# Substitutions in a nanobody against a glutaredoxin family protein

The target, a glutaredoxin family protein: MSEPTSTDGGEGGHDDGAAADATTVPVTLYTREDCSLCVVARETIESAAADLDAVAVDLDEVDVDTDPELAEEYGERVPYVLVDGNPAFKYEVDERDLRLKLLAAT

The starting nanobody: ELQLVESGGGLVQAGGSLTVSCAASGRTSNIYAMGWSRQAPGKERELVAVIIWTGSTLYADTVKGRFTISRDNAKNTLYLQMNSLKPEDTAMYYCAAVAKGGSLRGYWGQGTQVTVSG

Folding the sequences together gives this model.
Amino acid sequence: MSEPTSTDGGEGGHDDGAAADATTVPVTLYTREDCSLCVVARETIESAAADLDAVAVDLDEVDVDTDPELAEEYGERVPYVLVDGNPAFKYEVDERDLRLKLLAAT
Amino acid sequence: ELQLVESGGGLVQAGGSLTVSCAASGRTSNIYAMGWSRQAPGKERELVAVIIWTGSTLYADTVKGRFTISRDNAKNTLYLQMNSLKPEDTAMYYCAAVAKGGSLRGYWGQGTQVTVSG
């Protein structure tokens, strides 16, 4: 049911009046090209972030095939998601769990 | 392991109040956030309220001003006080927690049913 969506009806640019209350949480997504699960994971992260006024996600997508050490470490584990540097998901991102993990990182 | 057990659900008239509880047991020292989600029949589970380790709280817009989340650290128990209940608050209410160790792990309870009759 919960599908990733690029339609973010709640975000009115980055200059909202509650910006002082939002906490930026870094999220790293290890990914590769031609990976349908990776696309779904990215869309899920964006959807979860759009629903949380208290959190701003700083998403860093890292293509594991750009670095042989990354390919060795993460190549069989994509999509792999870190929240504030902590391993949080592998393969599938549960949007409900992600919202809790984002809030826990603040 | 961290275990979460909800209780306190039941039938209540619209406009009434109800408190649900969540007892946390096991490895409780590394809990960084706890919260409540709910799922009505045919709907997606939605986040209702969260309390993080700093004591800060966040509420869904649909419950702001009516629901209050709180924690009793001595009892390792999470509460949700629900006032001014509406039929659309009818749902299974799930306790959740995030623990932080080598990774972030989410834990969910079995749920407690809240039914609001008009």

The site centred on a target helix carrying nonpolar Leu100, Leu103 and Ala104 beside charged Arg96, Asp97 and Lys101. Strand residues Val83, Asn86, Pro87 and Ala88 lay to one side, and a loop around Ala54 to the other. Numbering is sequential along each chain and follows no antibody scheme. All structures and changes in binding were computed, not measured.

1. Leu104Glu replaced a CDR3 leucine that rested against target Val83, Asn86, Ala88 and Lys101, with backbone hydrogen bonds to Pro87 and Lys101. In the model, the substitution made the binder less sticky toward the target, and the start remained the running best. No reliable pose emerged. A carboxylate was probably costly to bury where the leucine had been.

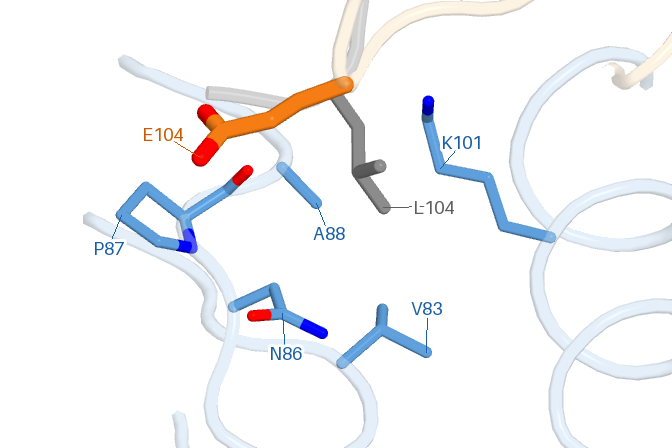
Leu104Glu near target Val83, Pro87 and Lys101, with the old side chain gray, the new one orange and target residues blue. Each close-up shows one of several predicted models, with close polar atoms joined by dashes; the text counts only contacts that most of the models share.

2. Gly106Thr added a side chain where CDR3 had only grazed target Lys101. With it introduced, predicted affinity rose sharply, and the variant became the running best. The threonine lay against target Asp97 and hydrogen-bonded to it. Elsewhere, binder Ile52 reached target Thr106, binder Arg45 lost its close like-charge pairing with target Arg96, and binder Trp108 lost its contact with Arg96 and its bond to Asp97. Threonine may have both filled a gap and steadied the loop.

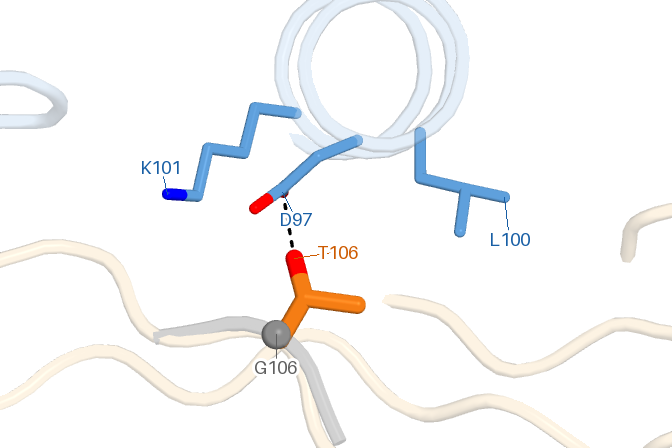
Gly106Thr beside target Asp97, Leu100 and Lys101.

3. Ser103Phe and Leu104Glu changed neighbouring CDR3 residues, the serine touching target Pro87 and the leucine lying between the strand residues and Lys101. Against the running best, the pair likely lost heavily on binding. The complex could not be modelled with confidence. The glutamate had already been unfavourable alone, so the phenylalanine's share was unclear.

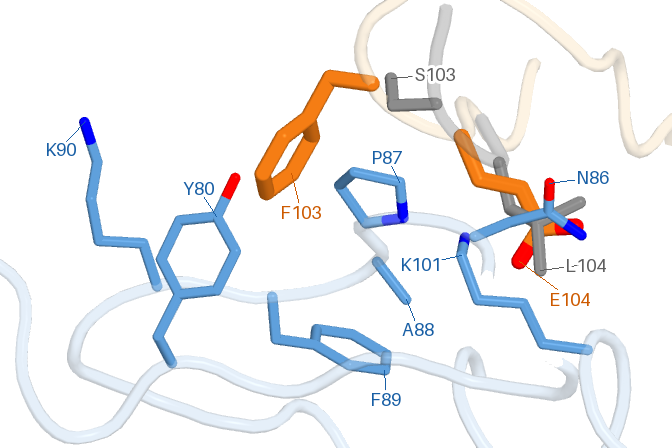
Ser103Phe and Leu104Glu near target Tyr80, Pro87, Phe89 and Lys101.

4. Trp53Gly removed a CDR2 ring that brushed target Ala104 and Thr106, while Val98Phe enlarged a CDR3 residue seated on target Leu100, Lys101 and Ala104. Introducing both greatly lowered predicted affinity. No dependable pose resulted. Phenylalanine may have been too bulky against the helix, though glycine could also have loosened CDR2.

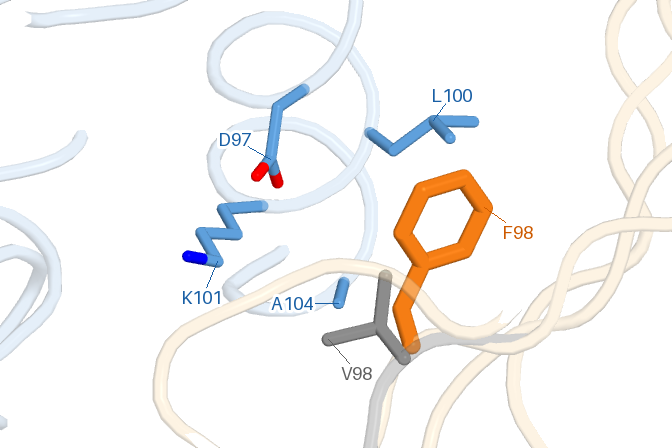
Val98Phe laid onto the earlier design's pose, with target Leu100, Lys101 and Ala104.

5. Val98Glu alone replaced the same valine on the target helix. In the model, it rendered the binder far less sticky. The binder's placement was uncertain. The likely cause was a charge pressed against target Leu100 and Ala104, a cost that nearby Lys101 apparently could not offset.

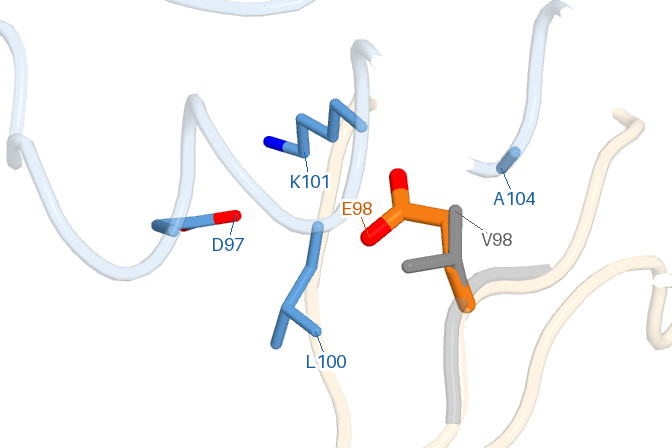
Val98Glu laid onto the earlier design's pose, with target Asp97, Leu100, Lys101 and Ala104.

6. Ile52Val shortened a CDR2 residue that touched target Leu103 and Thr106. With this substitution, computed affinity held about steady, and the running best kept its isoleucine. Valine still met target Leu103 but no longer reached Thr106, suggesting that the latter contact contributed little.

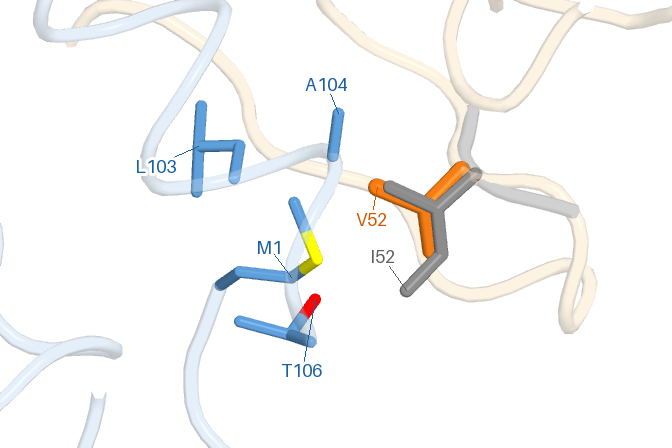
Ile52Val beside target Leu103, Ala104 and Thr106.

7. Trp53Tyr exchanged the ring that skimmed target Ala104 and Thr106, and Thr106Tyr replaced the binder threonine bonded to target Asp97. Against the running best, the variant likely lost on binding by a wide margin. It gave no trustworthy pose. Tyrosine may have fitted poorly beside Asp97, but neither substitution was tested alone.

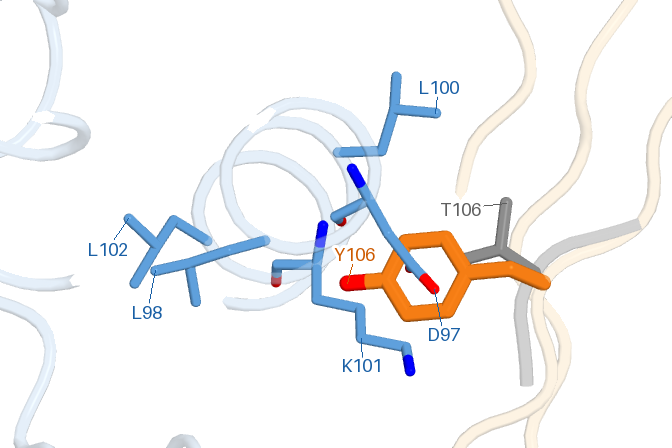
Thr106Tyr laid onto the earlier design's pose, with target Asp97, Leu100 and Lys101.

8. Lys100Gly removed a CDR3 side chain lying on target Asn86, and Thr106Pro replaced the partner of target Asp97. Introducing them cut the expected affinity steeply. The new contacts could not be established. Proline lacks a hydroxyl and restricts the backbone, whereas glycine frees it, so either could have reshaped CDR3.

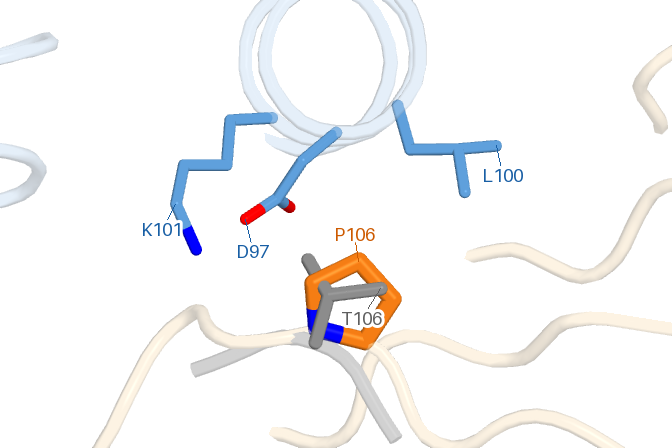
Thr106Pro near target Asp97, Leu100 and Lys101.

9. Lys100Gly was next paired with Leu104Asn. Both original residues touched target Asn86, and the leucine also met Val83, Ala88 and Lys101. The modelled binder became much less sticky. It had no well-defined position on the target. Asparagine is close to leucine in size but polar, so lost hydrophobic packing was a plausible cause, alongside any effect of the glycine.

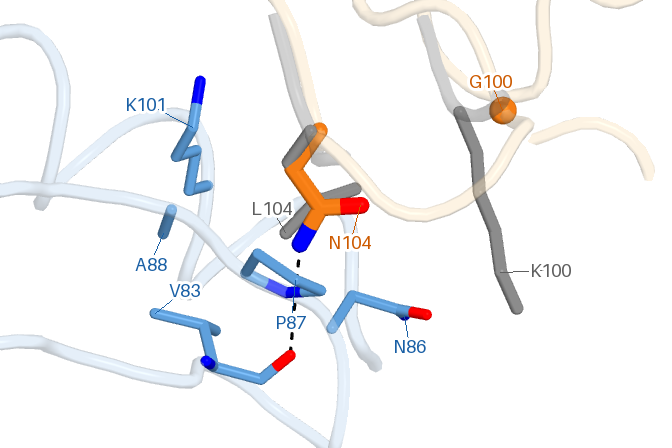
Leu104Asn and Lys100Gly near target Val83, Asn86, Ala88 and Lys101.

10. Tyr32Lys changed a CDR1 residue at the fringe of target Ala104, and Lys100Leu changed the lysine on target Asn86. With both introduced, predicted affinity rose, and they were carried forward. Binder Lys32 still made only glancing contact with Ala104, and the new leucine still lay on Asn86. These contacts did not explain the gain or show which substitution supplied it.

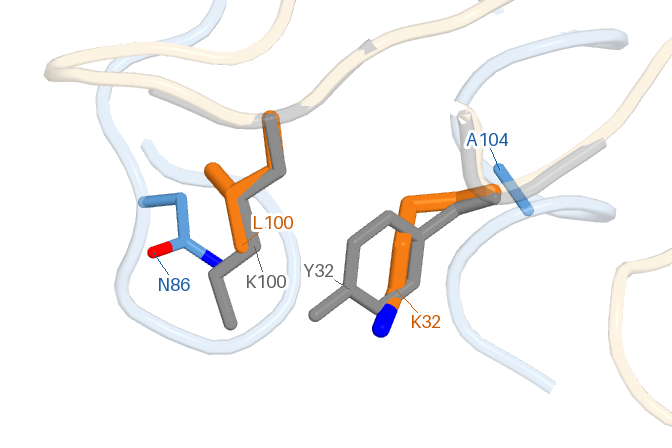
Lys100Leu and Tyr32Lys with target Asn86 and Ala104.

11. Val98Gln put a neutral amide in place of the valine on target Leu100, Lys101 and Ala104. Against the running best, it likely lost a great deal of binding. The binder adopted a different pose, with the glutamine against target Cys35 and Leu37 and hydrogen-bonded to the backbone of Ser36 and Leu37. The original site apparently disfavoured a longer polar side chain here, even without a charge.

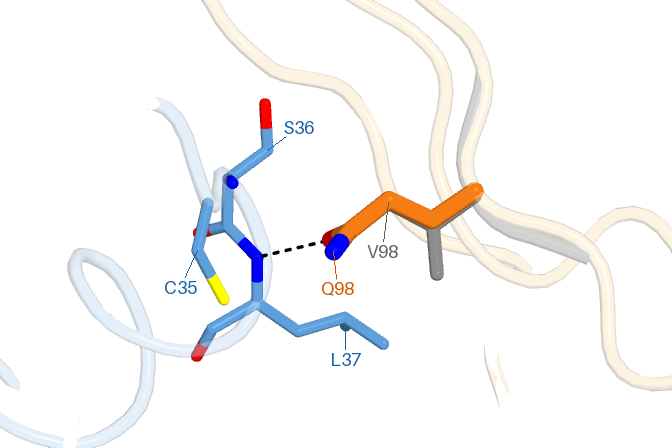
Val98Gln with target Cys35, Ser36 and Leu37, the earlier binder laid onto the variant's pose.

12. Ile52Met altered the contact with target Leu103 and Thr106, while Thr106Glu replaced the binder threonine facing target Asp97. Introducing the pair lowered computed affinity severely. No convincing pose was found. Repulsion between glutamate and Asp97 was a reasonable explanation, although the more flexible methionine may have contributed.

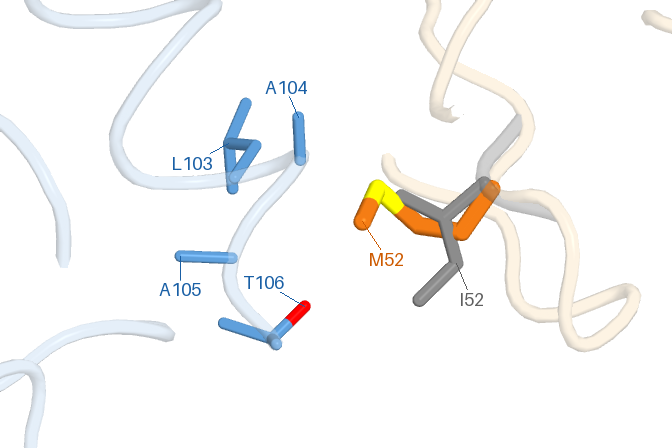
Ile52Met laid onto the earlier design's pose, with target Leu103, Ala104 and Thr106.

13. Ala33Leu enlarged a CDR1 residue on target Ala104, and Leu58Tyr replaced a CDR2 residue that only just reached target Ala54 and Leu103. In the model, they rendered the binder stickier, and both joined the running best. Binder Leu33 spanned target Leu100, Leu103 and Ala104, while Tyr58 settled against Ala54 and Leu103. Fuller coverage of this nonpolar surface probably helped, through either residue or both. The hydrogen bond to target Asp97 passed from binder Thr106 to Trp108, and binder Arg45 and Asp61 came near the like charges of target Arg96 and Asp53, respectively.

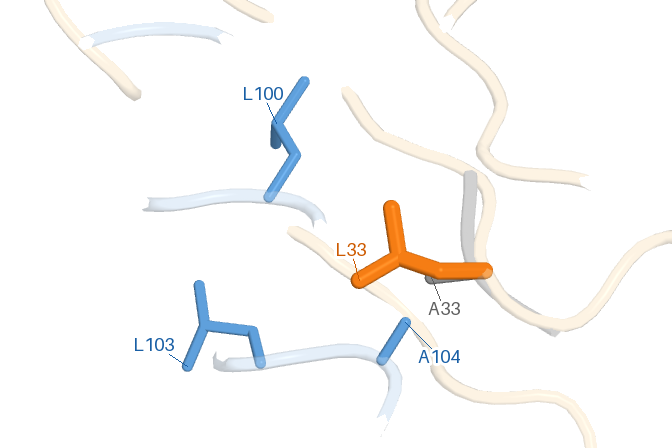
Ala33Leu beside target Leu100, Leu103 and Ala104.

14. Ser103Tyr and Leu104His replaced the serine on target Pro87 and the leucine against target Val83, Asn86, Ala88 and Lys101. With these introduced, predicted affinity fell sharply. Yet the tyrosine still touched Pro87, and the histidine kept most of the leucine's contacts, trading packing against Val83 for a hydrogen bond to its backbone. The bond to target Asp97 returned from binder Trp108 to Thr106. Burying a polar ring may have cost more than its new bond repaid, though the tyrosine could not be excluded as a cause.

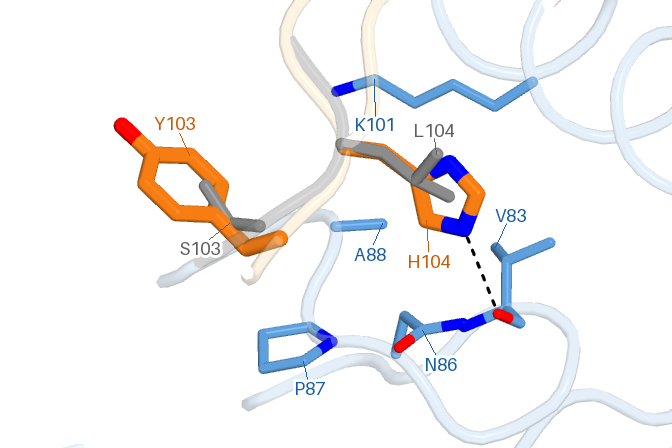
Leu104His and Ser103Tyr near target Val83, Asn86, Pro87 and Lys101.

15. Tyr58Trp enlarged the ring on target Ala54 and Leu103, and Thr106Arg lengthened the residue against target Asp97. Against the running best, the pair likely lost on binding. The arginine formed a salt bridge with Asp97 and touched target Leu100, as did binder Leu47, but binder Trp108 lost its bond to Asp97. The new tryptophan left Ala54 and Leu103 for target Leu52. Those losses may have outweighed the salt bridge.

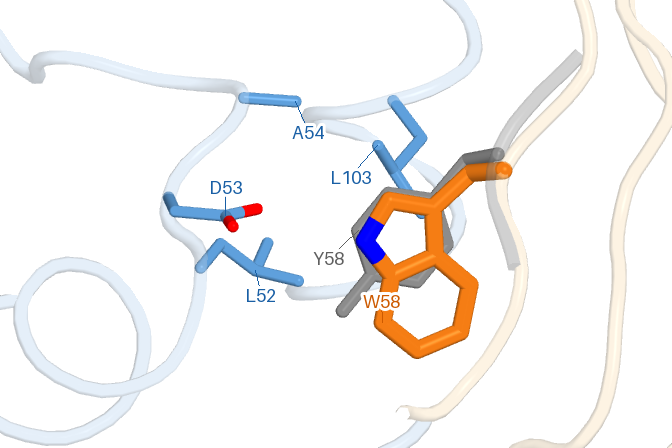
Tyr58Trp near target Leu52, Asp53, Ala54 and Leu103.

16. Ser103Trp and Thr106His placed rings at the positions touching target Pro87 and Asp97. Introducing them kept predicted affinity about the same, and neither was retained. The tryptophan spread over target Tyr80, Pro87, Ala88 and Phe89, and the histidine hydrogen-bonded to target Asp97 and Lys101. Binder Ala96 also met target Leu100, and binder Asp61 was no longer close to target Asp53. The added contacts brought no clear benefit, perhaps because displacing water and ordering the side chains offset them.

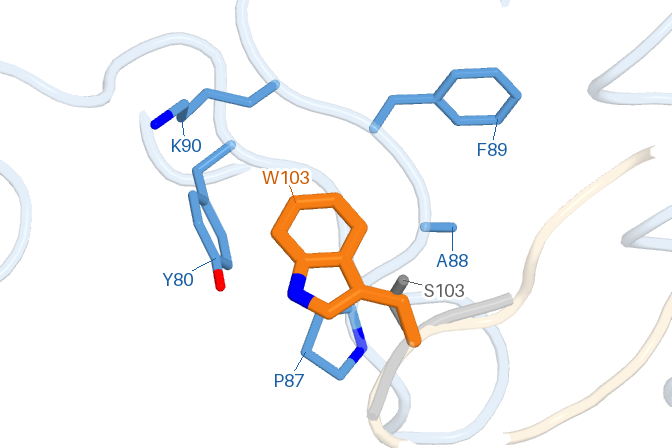
Ser103Trp beside target Tyr80, Pro87, Ala88 and Phe89.

17. Val98Glu replaced the valine on the target helix, together with Arg105Tyr at a CDR3 position in faint contact with target Lys101. The modelled binder was rendered far less sticky. Its pose was unreliable. The result resembled variant 5, so the glutamate was probably sufficient to explain it.

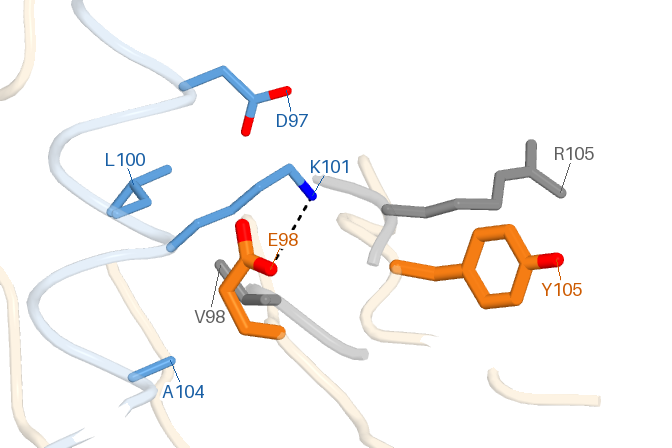
Val98Glu and Arg105Tyr near target Asp97, Leu100, Lys101 and Ala104.

18. Ala96Thr enlarged a CDR3 residue that scarcely met target Leu100, and Val98Phe enlarged the valine on target Leu100, Lys101 and Ala104. With both introduced, expected affinity fell a long way. No credible complex emerged. Phenylalanine had now fared poorly with two different partners, which suggested crowding at position 98 without isolating it.

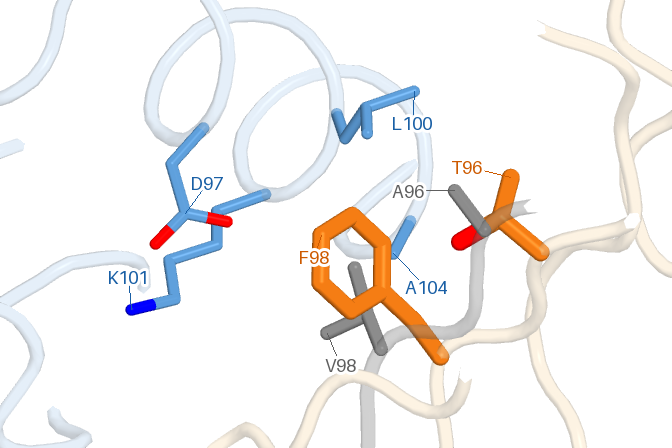
Val98Phe and Ala96Thr near target Asp97, Leu100, Lys101 and Ala104.

19. Val98Arg and Leu104Ser replaced the valine on the target helix and the leucine beside the target strands, both of which touched Lys101. Against the running best, the variant likely lost heavily on binding. The binder could not be placed reliably. A long cation and a small polar residue probably stripped nonpolar packing from both positions.

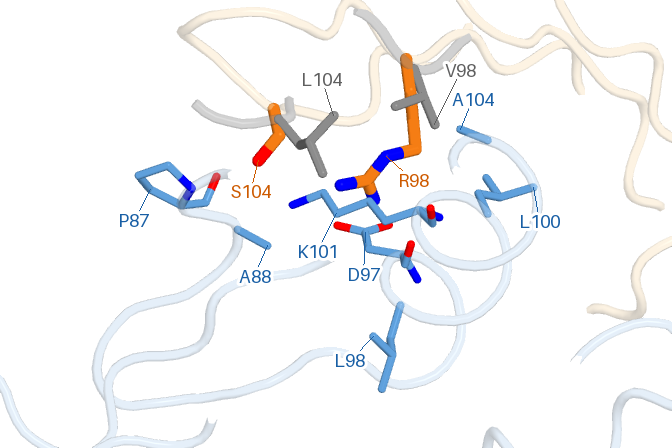
Leu104Ser and Val98Arg laid onto the earlier design's pose, with target Pro87, Ala88, Leu100 and Lys101.

The best design overall was variant 13: ELQLVESGGGLVQAGGSLTVSCAASGRTSNIKLMGWSRQAPGKERELVAVIIWTGSTYYADTVKGRFTISRDNAKNTLYLQMNSLKPEDTAMYYCAAVALGGSLRTYWGQGTQVTVSG

It carried Tyr32Lys, Ala33Leu, Leu58Tyr, Lys100Leu and Gly106Thr. Its predicted binding was far better than that of the start, and its interface was modelled with confidence.

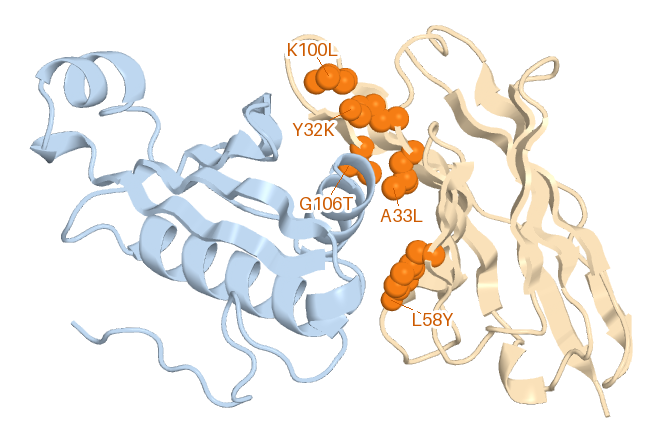
The whole final complex, with the target pale blue, the binder pale orange and side chains that differ from the start as orange spheres.

The predictions favoured a nonpolar core built on binder positions 98 and 104. At 98 they preferred compact valine against target Leu100, Lys101 and Ala104. At 104 they preferred leucine among target Val83, Asn86, Ala88 and Lys101, with its backbone bonded to Pro87 and Lys101. Every variant that changed either position lost predicted affinity, although only Val98Glu, Val98Gln and Leu104Glu were tested alone.

Around that core, they favoured threonine at binder position 106 against target Asp97, the only single substitution to give a large predicted gain. Leucine at 33 and tyrosine at 58 were favoured as a pair, extending coverage around target Leu103. Binder Lys32 and Leu100 were also favoured together, for no evident structural reason. Position 52 accepted a smaller branched side chain, and tryptophan at 103 was tolerated alongside histidine at 106.

The predictions argued against charged or polar side chains at binder positions 98 and 104. Less firmly, because the evidence came from pairs, they argued against a bulky ring at 98, glycine at 100, tryptophan at 58, and glutamate, proline or tyrosine at 106. An added hydrogen bond or salt bridge did not improve predicted binding in the variants that gave up existing nonpolar contacts with target Val83, or with Ala54 and Leu103.